# Mutating a nanobody against a pyridoxamine 5'-phosphate oxidase family protein

The target is a pyridoxamine 5'-phosphate oxidase family protein from Actinomycetota.

Target sequence: MIDADMRLIVEAAKLTFVATVRPDGSPSLSPKASARVYDDEHIAFMNIASPGTIENLTADPRIEMNTVDIFRRRGYRFTGTAAIHDRESPVYQWLHSWLLDLNGPGYPAHEAVLVHVDRVQPIMSPAYAFGGGDETALVAEWSKKYQAGQSEMEKM

Starting nanobody, numbered sequentially along the chain: QVQLVESGGGVVQPGRSLRLSCAASGFTVNSYLMGWYRQAPGKQRELVASISSRGGLINYADSVKGRFTISRDNSKNTMYLQMNSLKPEDTAVYYCARYDLISRDSARAYKYWGQGTQVTVSS

Folding the sequences together gives this model.
């Protein structure tokens, strides 16, 4: 289900946006910087400061995740079902260890959420279909655009 | 019915080896996240080793890394913990566990435990 390219994109994108359903049926969207591919059917993220996401998933485990690489201008939509894992879980300990390595000791981590991925859909910039898009060229272009914002400020 | 039965514990001298087995029934071991835990007297239960569904990810506690090996045999529906170079601090009751990857009765992952097998390492 989750292949090497999907793993690359999840790691490169840095943010995954998680959609959950509130108890009143309305949509909720929350960015997660801790999303990580656990195995070929699962993606995990840590609840650091999102009690609302946990509340929503407790009532309705349906979840959708968008992971988009802003330089490659492509990514994936992952649709699935979430399970909440406590501190004893191997999922929690695996993800927490990684977060501590990145952020240092004492980084907050309340629960791990493990998503069983049922469906994957590609997300593609129109540049791939209509602009003759070369991924290498898009990365170069968008790298310049994000860095050039700071350079343009300096020219003013 | 989900059942997990541990075996292979015993009393051994330091430096010796034991292999623990976790025989599963009611499910296929390759389809679930599974792990070995241990609890020494007066201590909290701790994860020793884990193996993900389909075998993609294996993790060990730092205290056992290089000495213990988790594996499974799908034909026998059994998970193993090979414990080499045993030390007195490895003395504990060892449990195998299965986590449901999808919650059945709530959003929280459900755990199934075996009854445990005693491992005692004494000089």
């Amino acid at each position: 289900m989750i292949d090497a390219d999907m793993r690359l994109i999840v790691e490169a994108a840095k943010l995954t946006f998680v959609a959950t359903v509130r108890p009143d049926g309305s949509p909720s969207l929350s960015p997660k910087a801790s999303a990580r591919v656990y195995d070929d059917e699962h993606i995990a993220f840590m609840n650091i400061a999102s009690p609302g996401t946990i509340e929503n998933l407790t009532a309705d485990p349906r979840i959708e995740m968008n992971t988009v690489d802003i330089f490659r201008r492509r990514g994936y939509r992952f649709t699935g079902t979430a399970a909440i894992h406590d501190r004893e879980s191997p999922v929690y300990q695996w993800l927490h260890s990684w977060l501590l390595d990145l952020n240092g000791p004492g980084y907050p981590a309340h629960e791990a959420v493990l998503v069983h991925v049922d469906r994957v859909q590609p997300i593609m910039s129109p540049a791939y279909a209509f602009g003759g898009g070369d991924e290498t060229a898009l990365v170069a272009e968008w790298s310049k655009k994000y860095q050039a914002g700071q350079s343009e400020m300096e020219k003013m | 019915q989900v059942q997990l039965v541990e075996s292979g514990g015993g009393v051994v001298q330091p430096g010796r080896s034991l292999r623990l087995s976790c025989a599963a029934s009611g499910f296929t071991v390759n389809s679930y996240l599974m792990g070995w835990y241990r609890q020494a007297p007066g201590k909290q239960r701790e994860l020793v080793a884990s193996i993900s569904s389909r075998g993609g990810l294996i993790n060990y506690a730092d205290s056992v890394k290089g000495r213990f090996t988790i594996s499974r045999d799908n034909s026998k529906n059994t998970m193993y913990l090979q414990m080499n170079s045993l030390k007195p601090e490895d003395t504990a009751v060892y449990y195998c566990a299965r986590y449901d990857l999808i919650s059945r009765d709530s959003a929280r992952a459900y755990k199934y435990w075996g009854q445990g097998t005693q491992v005692t390492v004494s000089s």

All structures and binding effects described here are predicted by computation, and none has been measured.

## Tyr99Lys

Tyr99Lys, in the binder's CDR3, gives a large predicted loss against the starting design. The tyrosine lies against target His85, Ser89 and Pro90 and hydrogen-bonds to the Ser89 backbone. With lysine, the model cannot place the binder reliably. A flexible, charged chain is probably a poor substitute for a broad ring on this surface.

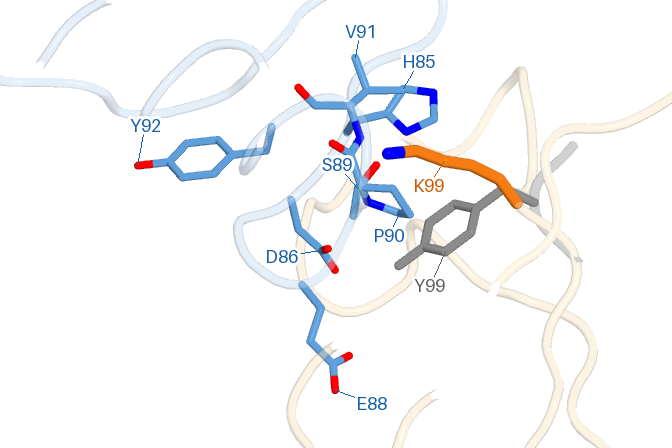
Tyr99Lys laid onto the earlier pose near target His85, Ser89 and Pro90, with the old side chain gray, the new one orange and target residues blue. Here and below, any dashes link polar atoms that lie close in one sampled model; the text goes by what most predictions agree on, which may be fewer bonds.

## Arg54Ser

The CDR2 mutant Arg54Ser scores above the starting design and becomes the best design so far. Arginine only grazes target Asp40, and serine makes no lasting contact. Elsewhere, binder Tyr99 gains a hydrogen bond to the backbone of target Glu88, and binder Leu101 gains a backbone hydrogen bond to target His85. Binder Ser52 and Leu101 lose contact with target Tyr38 and His42, respectively. The benefit may be indirect, through a small change in how CDR3 sits.

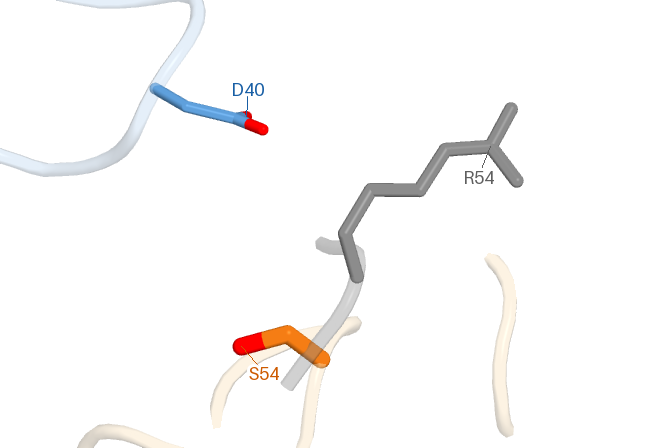
Arg54Ser, shown with target Asp40.

## Leu33Asp + Ala107Pro + Lys111Glu

The predicted effect of Leu33Asp + Ala107Pro + Lys111Glu is strongly negative, and no dependable complex emerges. Before mutation, Leu33 in CDR1 touches target Pro90. In CDR3, Ala107 meets target Thr58 and pairs backbones with target Ile84, while Lys111 forms salt bridges with target Asp86 and Glu88. Repulsion between the new glutamate and that acidic loop is plausible, but the mutations cannot be judged separately.

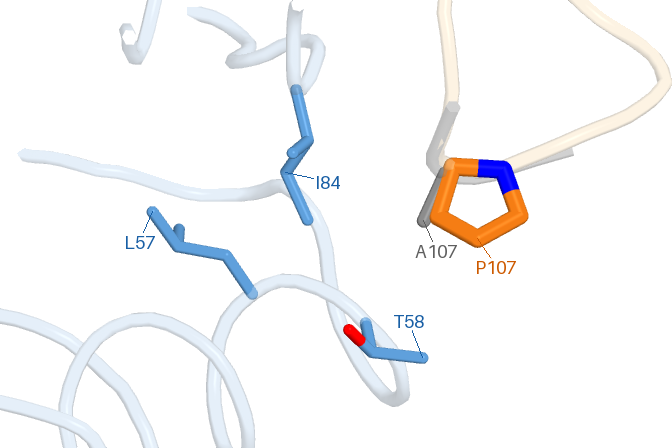
Ala107Pro beside target Leu57, Thr58 and Ile84.

## Ser50Arg

Ser50Arg, in CDR2, is predicted to bind far more weakly than the best design so far. The small serine sits against Pro90, in a target helix, whereas the mutant has no convincing placement. There may be too little room here for a long, charged side chain.

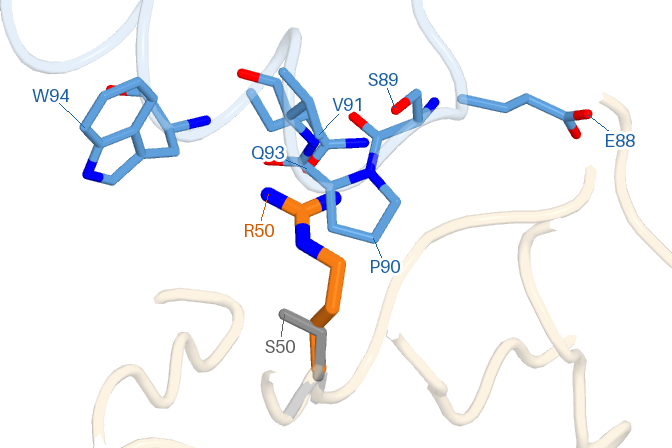
Ser50Arg laid onto the earlier pose near target Pro90, Gln93 and Trp94.

## Ser50Thr

Ser50Thr also scores far below the best design so far. Threonine keeps the hydroxyl and adds only a methyl group, yet the binder's position becomes uncertain. Together with the arginine result, this suggests a close fit against target Pro90 that leaves little space even for a branch.

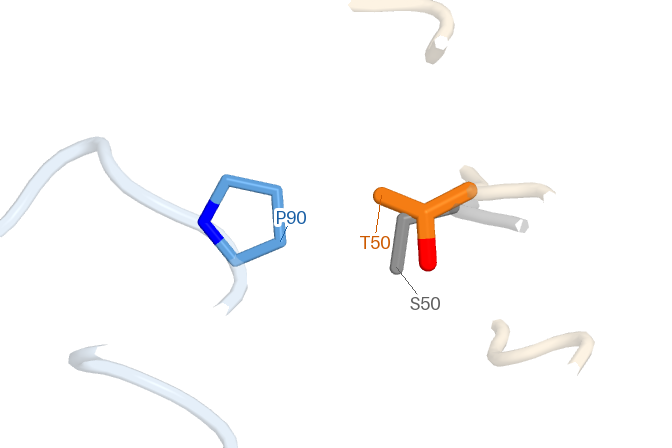
Ser50Thr next to target Pro90.

## Ser50Phe + Ile102Leu + Ala107Met

By the model, Ser50Phe + Ile102Leu + Ala107Met is much less likely to bind. Binder Ser50 originally touches target Pro90, binder Ile102 covers target Ala83 and His116, and binder Ala107 meets target Thr58 and Ile84. The mutant's contacts cannot be read with confidence. Crowding at position 50 would fit the single mutants there, though either CDR3 mutation could contribute.

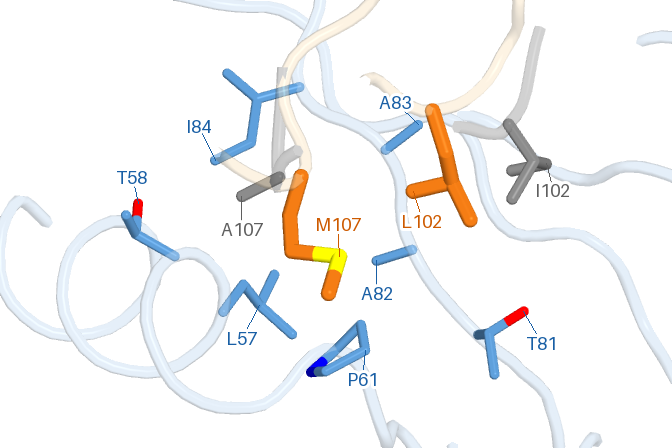
Ala107Met and Ile102Leu with target Thr58, Ala83 and Ile84.

## Ile102Glu

Ile102Glu brings a predicted gain and joins Arg54Ser in the best design so far. Glutamate gives up isoleucine's contact with target Ala83, stays against target His116 and adds a hydrogen bond to target His42. Neighboring binder Ser103 now covers Ala83 and hydrogen-bonds to the backbone of target Ala82. Binder Tyr99 trades its bond to the target Glu88 backbone for one to Asp86. A carboxylate can accept hydrogen bonds from histidine, which may explain why it suits these target strands.

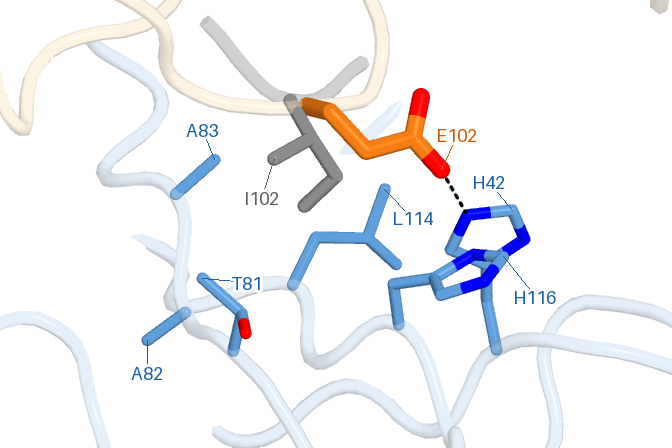
Ile102Glu among target His42, Ala82, Ala83 and His116.

## Lys111Tyr

A large predicted loss follows from Lys111Tyr. Lysine pairs with Asp86 and Glu88 in the target's acidic loop, and the tyrosine mutant finds no well-defined position. A neutral ring cannot form those salt bridges, so the missing positive charge is a likely cause.

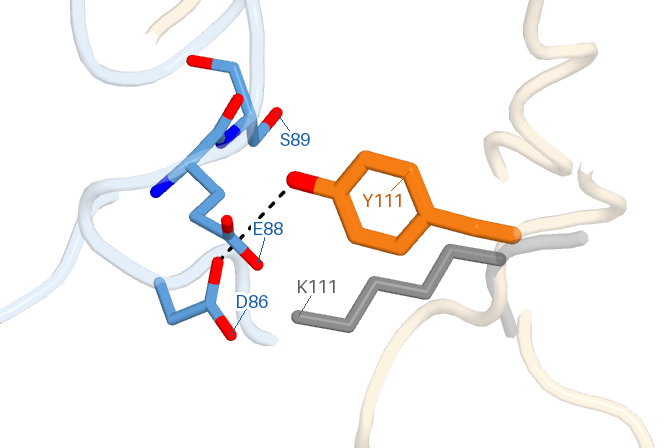
Lys111Tyr by target Asp86, Glu88 and Ser89.

## Arg108Lys

The CDR3 mutant Arg108Lys is predicted to bind much more weakly. Arginine rests on target Ile84 and forms a salt bridge with target Glu111. Lysine preserves the charge, but the modelled complex is unreliable. Arginine's longer reach and flat guanidinium group may be needed to make both contacts at once.

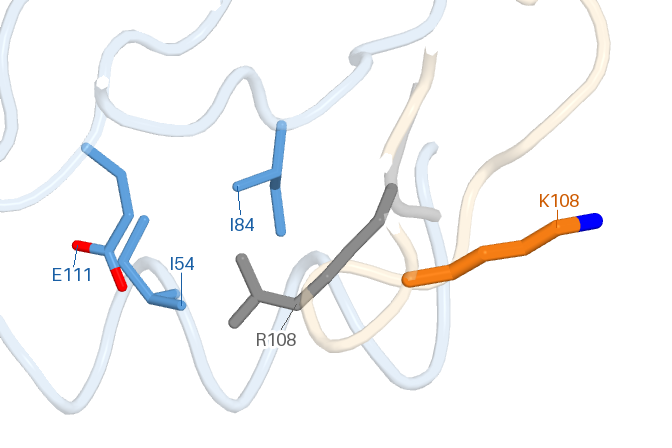
Arg108Lys laid onto the earlier pose, with target Ile54, Ile84 and Glu111.

## Lys111Asp

Lys111Asp scores far below the best design so far. An acid replaces the lysine that bridges to target Asp86 and Glu88, and no trustworthy arrangement results. Lost attraction would explain both this mutant and Lys111Tyr, with repulsion probably adding to the cost here.

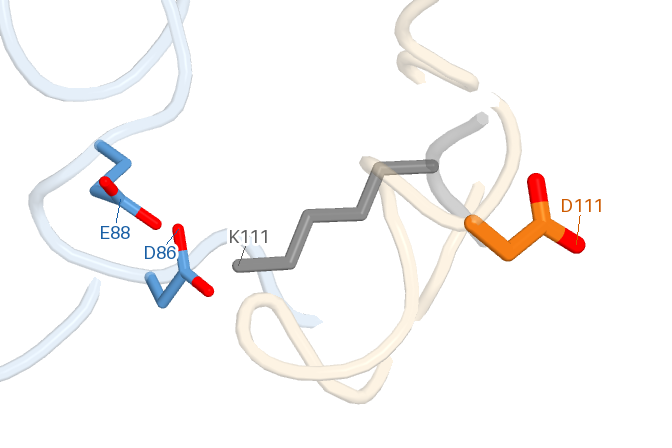
Lys111Asp laid onto the earlier pose beside target Asp86 and Glu88.

## Ala109Gly

For Ala109Gly, in CDR3, the predicted effect is strongly negative. Alanine touches target His85 and shares a backbone hydrogen bond with target Ile84, while the mutant cannot be placed with any certainty. Glycine could in principle keep that bond, but it removes the methyl group and may loosen the segment that pairs with the target strand.

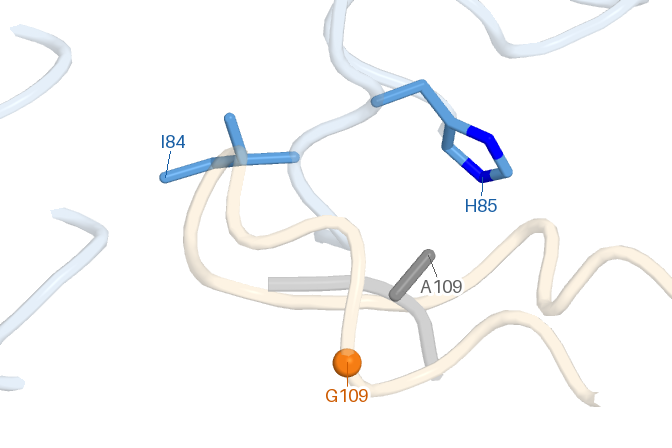
Ala109Gly laid onto the earlier pose at target Ile84 and His85.

## Glu102Thr

Glu102Thr makes the nanobody much less likely to bind, by the model. Threonine still touches target His116 but lacks the hydrogen bond to His42, perhaps because it is too short. Binder Ser103 also loses target Ala82 and Ala83, and binder Tyr99 comes away from target Glu88. The cost appears to spread beyond the mutated residue.

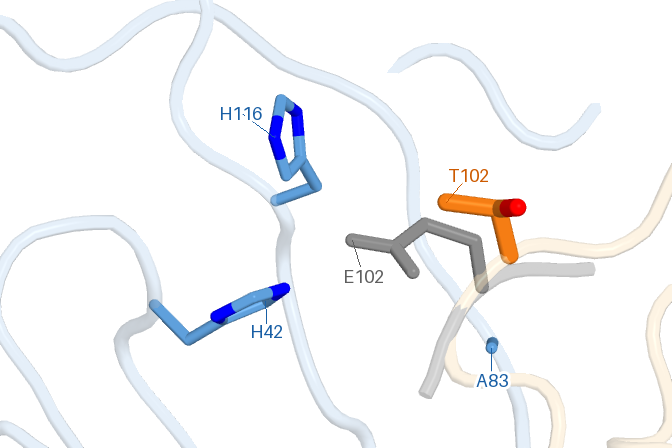
Glu102Thr with target His42, Ala83 and His116.

## Ser103Trp

Ser103Trp produces a large predicted loss. Serine fits against target Ala83 and hydrogen-bonds to the Ala82 backbone. With tryptophan, the model settles on no clear binding geometry. The bulky indole probably cannot approach the strand as closely.

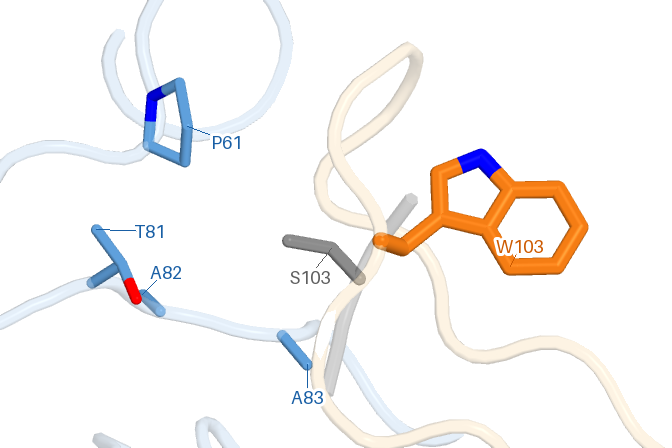
Ser103Trp near target Pro61, Thr81, Ala82 and Ala83.

## Leu33Val + Glu102Arg + Ser103Thr

Leu33Val + Glu102Arg + Ser103Thr scores far below the best design so far. Valine keeps target Pro90 and adds target Tyr38. Arginine, however, loses target His42 and His116 and only brushes Ala83, while threonine keeps none of serine's contacts. Binder Tyr99 also loses target Asp86 and Glu88, and binder Leu101 loses its bond to target His85. Disruption of CDR3 seems the likely cause, although no mutation is isolated.

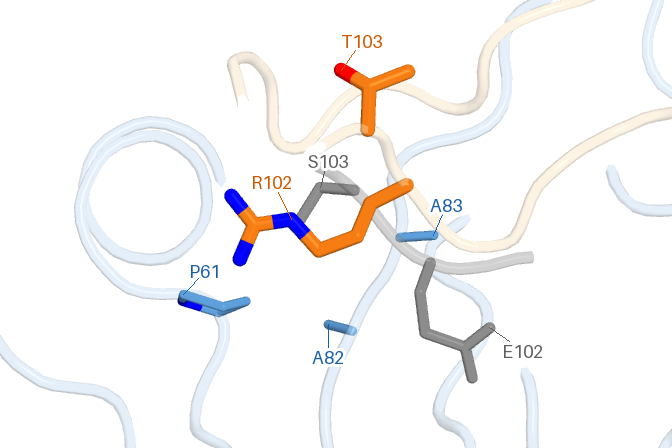
Glu102Arg and Ser103Thr near target Pro61, Ala82 and Ala83, with the old binder laid onto the new pose.

## Glu102Leu + Ser103Leu + Ala109Tyr

Much weaker binding is predicted for Glu102Leu + Ser103Leu + Ala109Tyr, which yields no credible complex. The leucines cannot make the side-chain hydrogen bonds to target His42 and Ala82, and tyrosine puts a large ring where alanine meets target His85. Lost polar contacts, crowding or both could be responsible.

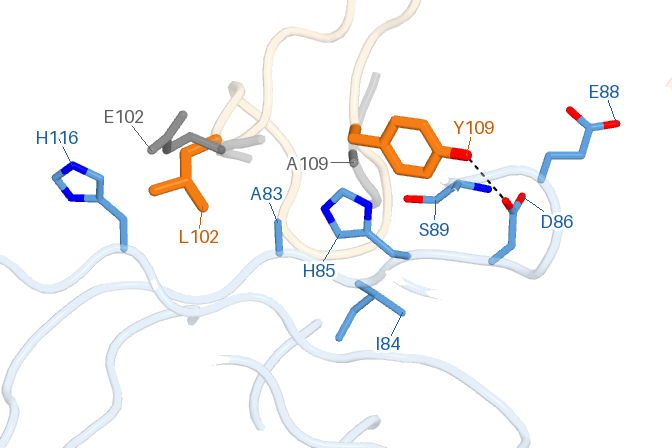
Ala109Tyr and Glu102Leu with target Ala83, Ile84, His85 and His116.

## Leu33Glu + Ala107Pro + Lys111Arg

Leu33Glu + Ala107Pro + Lys111Arg has a strongly negative predicted effect. Yet glutamate keeps target Pro90 and adds a hydrogen bond to target Tyr38, proline retains alanine's contacts with target Thr58 and Ile84, and arginine preserves the salt bridges to target Asp86 and Glu88. The visible losses are binder Tyr99's contacts with those same acids. The contacts do not readily explain so large a drop.

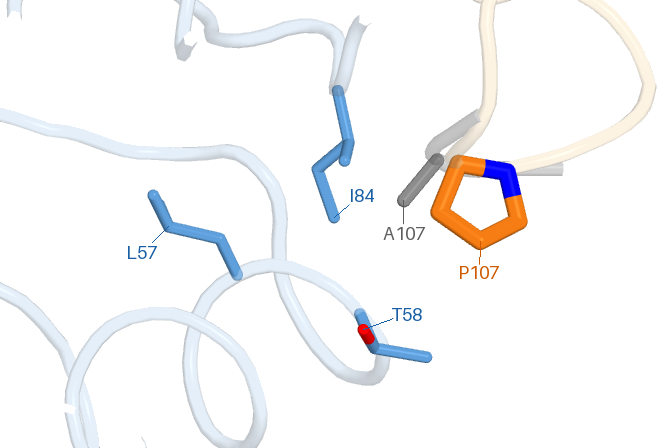
Ala107Pro alongside target Leu57, Thr58 and Ile84.

## Glu102Asn

Glu102Asn gives a predicted loss, though a smaller one than Glu102Thr. Asparagine keeps both the hydrogen bond to target His42 and the contact with His116. However, binder Tyr99 loses target Asp86 and Glu88, and binder Leu101 loses its backbone bond to target His85. Bonding to His42 thus seems insufficient to match glutamate, whose length or charge may help seat the loop.

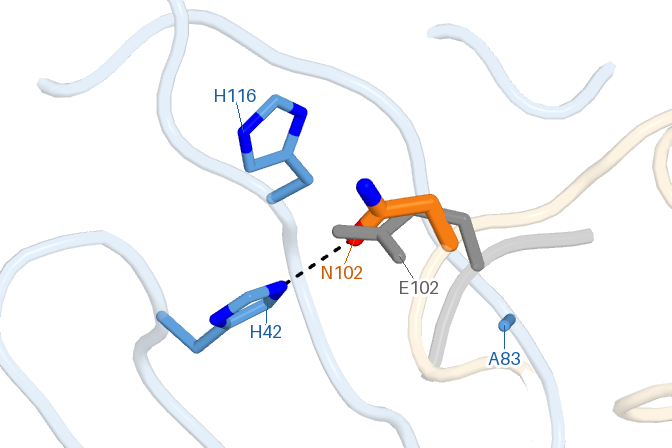
Glu102Asn among target His42, Ala83 and His116.

## Tyr99Trp + Glu102Ile + Asp105Tyr

Tyr99Trp + Glu102Ile + Asp105Tyr is predicted to bind more tightly and becomes the best design so far. Tryptophan lies over target Glu88, Ser89 and Pro90 without tyrosine's hydrogen bonds. The restored isoleucine covers target Ala83 and His116 and gives up the bond to His42. Binder position 105, also in CDR3, has no persistent contact before or after. Binder Leu101 loses target Tyr38, and binder Ser103 loses target Ala82 and Ala83.

A larger ring at position 99 might outweigh the lost hydrogen bonds, but the contacts do not establish this, and the gain belongs to the combination.

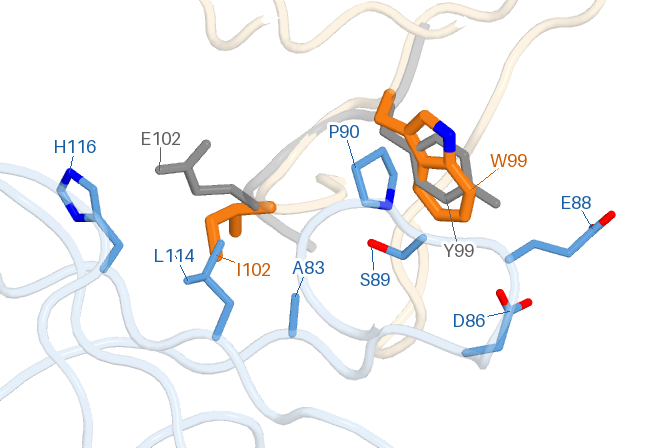
Tyr99Trp and Glu102Ile with target Ala83, Glu88, Ser89, Pro90 and His116.

## The design with Arg54Ser + Tyr99Trp + Asp105Tyr

The best design overall carries Arg54Ser + Tyr99Trp + Asp105Tyr, with position 102 back at its starting isoleucine. It scores far above the starting design, and its interface is predicted with moderate confidence.

Final sequence: QVQLVESGGGVVQPGRSLRLSCAASGFTVNSYLMGWYRQAPGKQRELVASISSSGGLINYADSVKGRFTISRDNSKNTMYLQMNSLKPEDTAVYYCARWDLISRYSARAYKYWGQGTQVTVSS

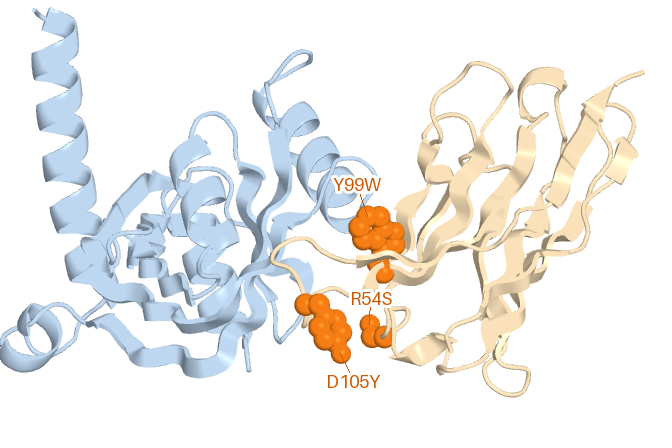
The whole final complex, with the target pale blue, the binder pale orange and the side chains from Arg54Ser, Tyr99Trp and Asp105Tyr as orange spheres.

## What this target wants from a binder

The predictions favor a CDR3 that runs along the target strand containing Ile84 and His85, held by backbone hydrogen bonds from binder Leu101, Ala107 and Ala109. They favor alanine over glycine at binder position 109, and arginine over lysine at 108, opposite target Glu111.

At the target's acidic loop, Asp86 and Glu88, they favor positive charge, supplied by binder Lys111 and framework Arg45. Framework Tyr37 and Trp113 also touch Glu88, though no framework position is tested. Around target Pro90, the preferred binder residues are an aromatic at 99 and a small serine at 50. Leucine stays at 33, where replacements appear only in combinations.

Binder position 102, facing target His116, depends on context. Glutamate does best among the single mutations, with a small Ser103 beside it, while isoleucine serves in the design with Trp99 and Tyr105. At binder position 54, serine is favored over arginine despite making no lasting contact.

The predictions argue against lysine at binder position 99, threonine or asparagine in place of Glu102, and tyrosine or an acid at 111. They also disfavor added bulk at 50 or 103. Even conservative mutations such as Ser50Thr, Arg108Lys and Ala109Gly carry large predicted losses on this surface.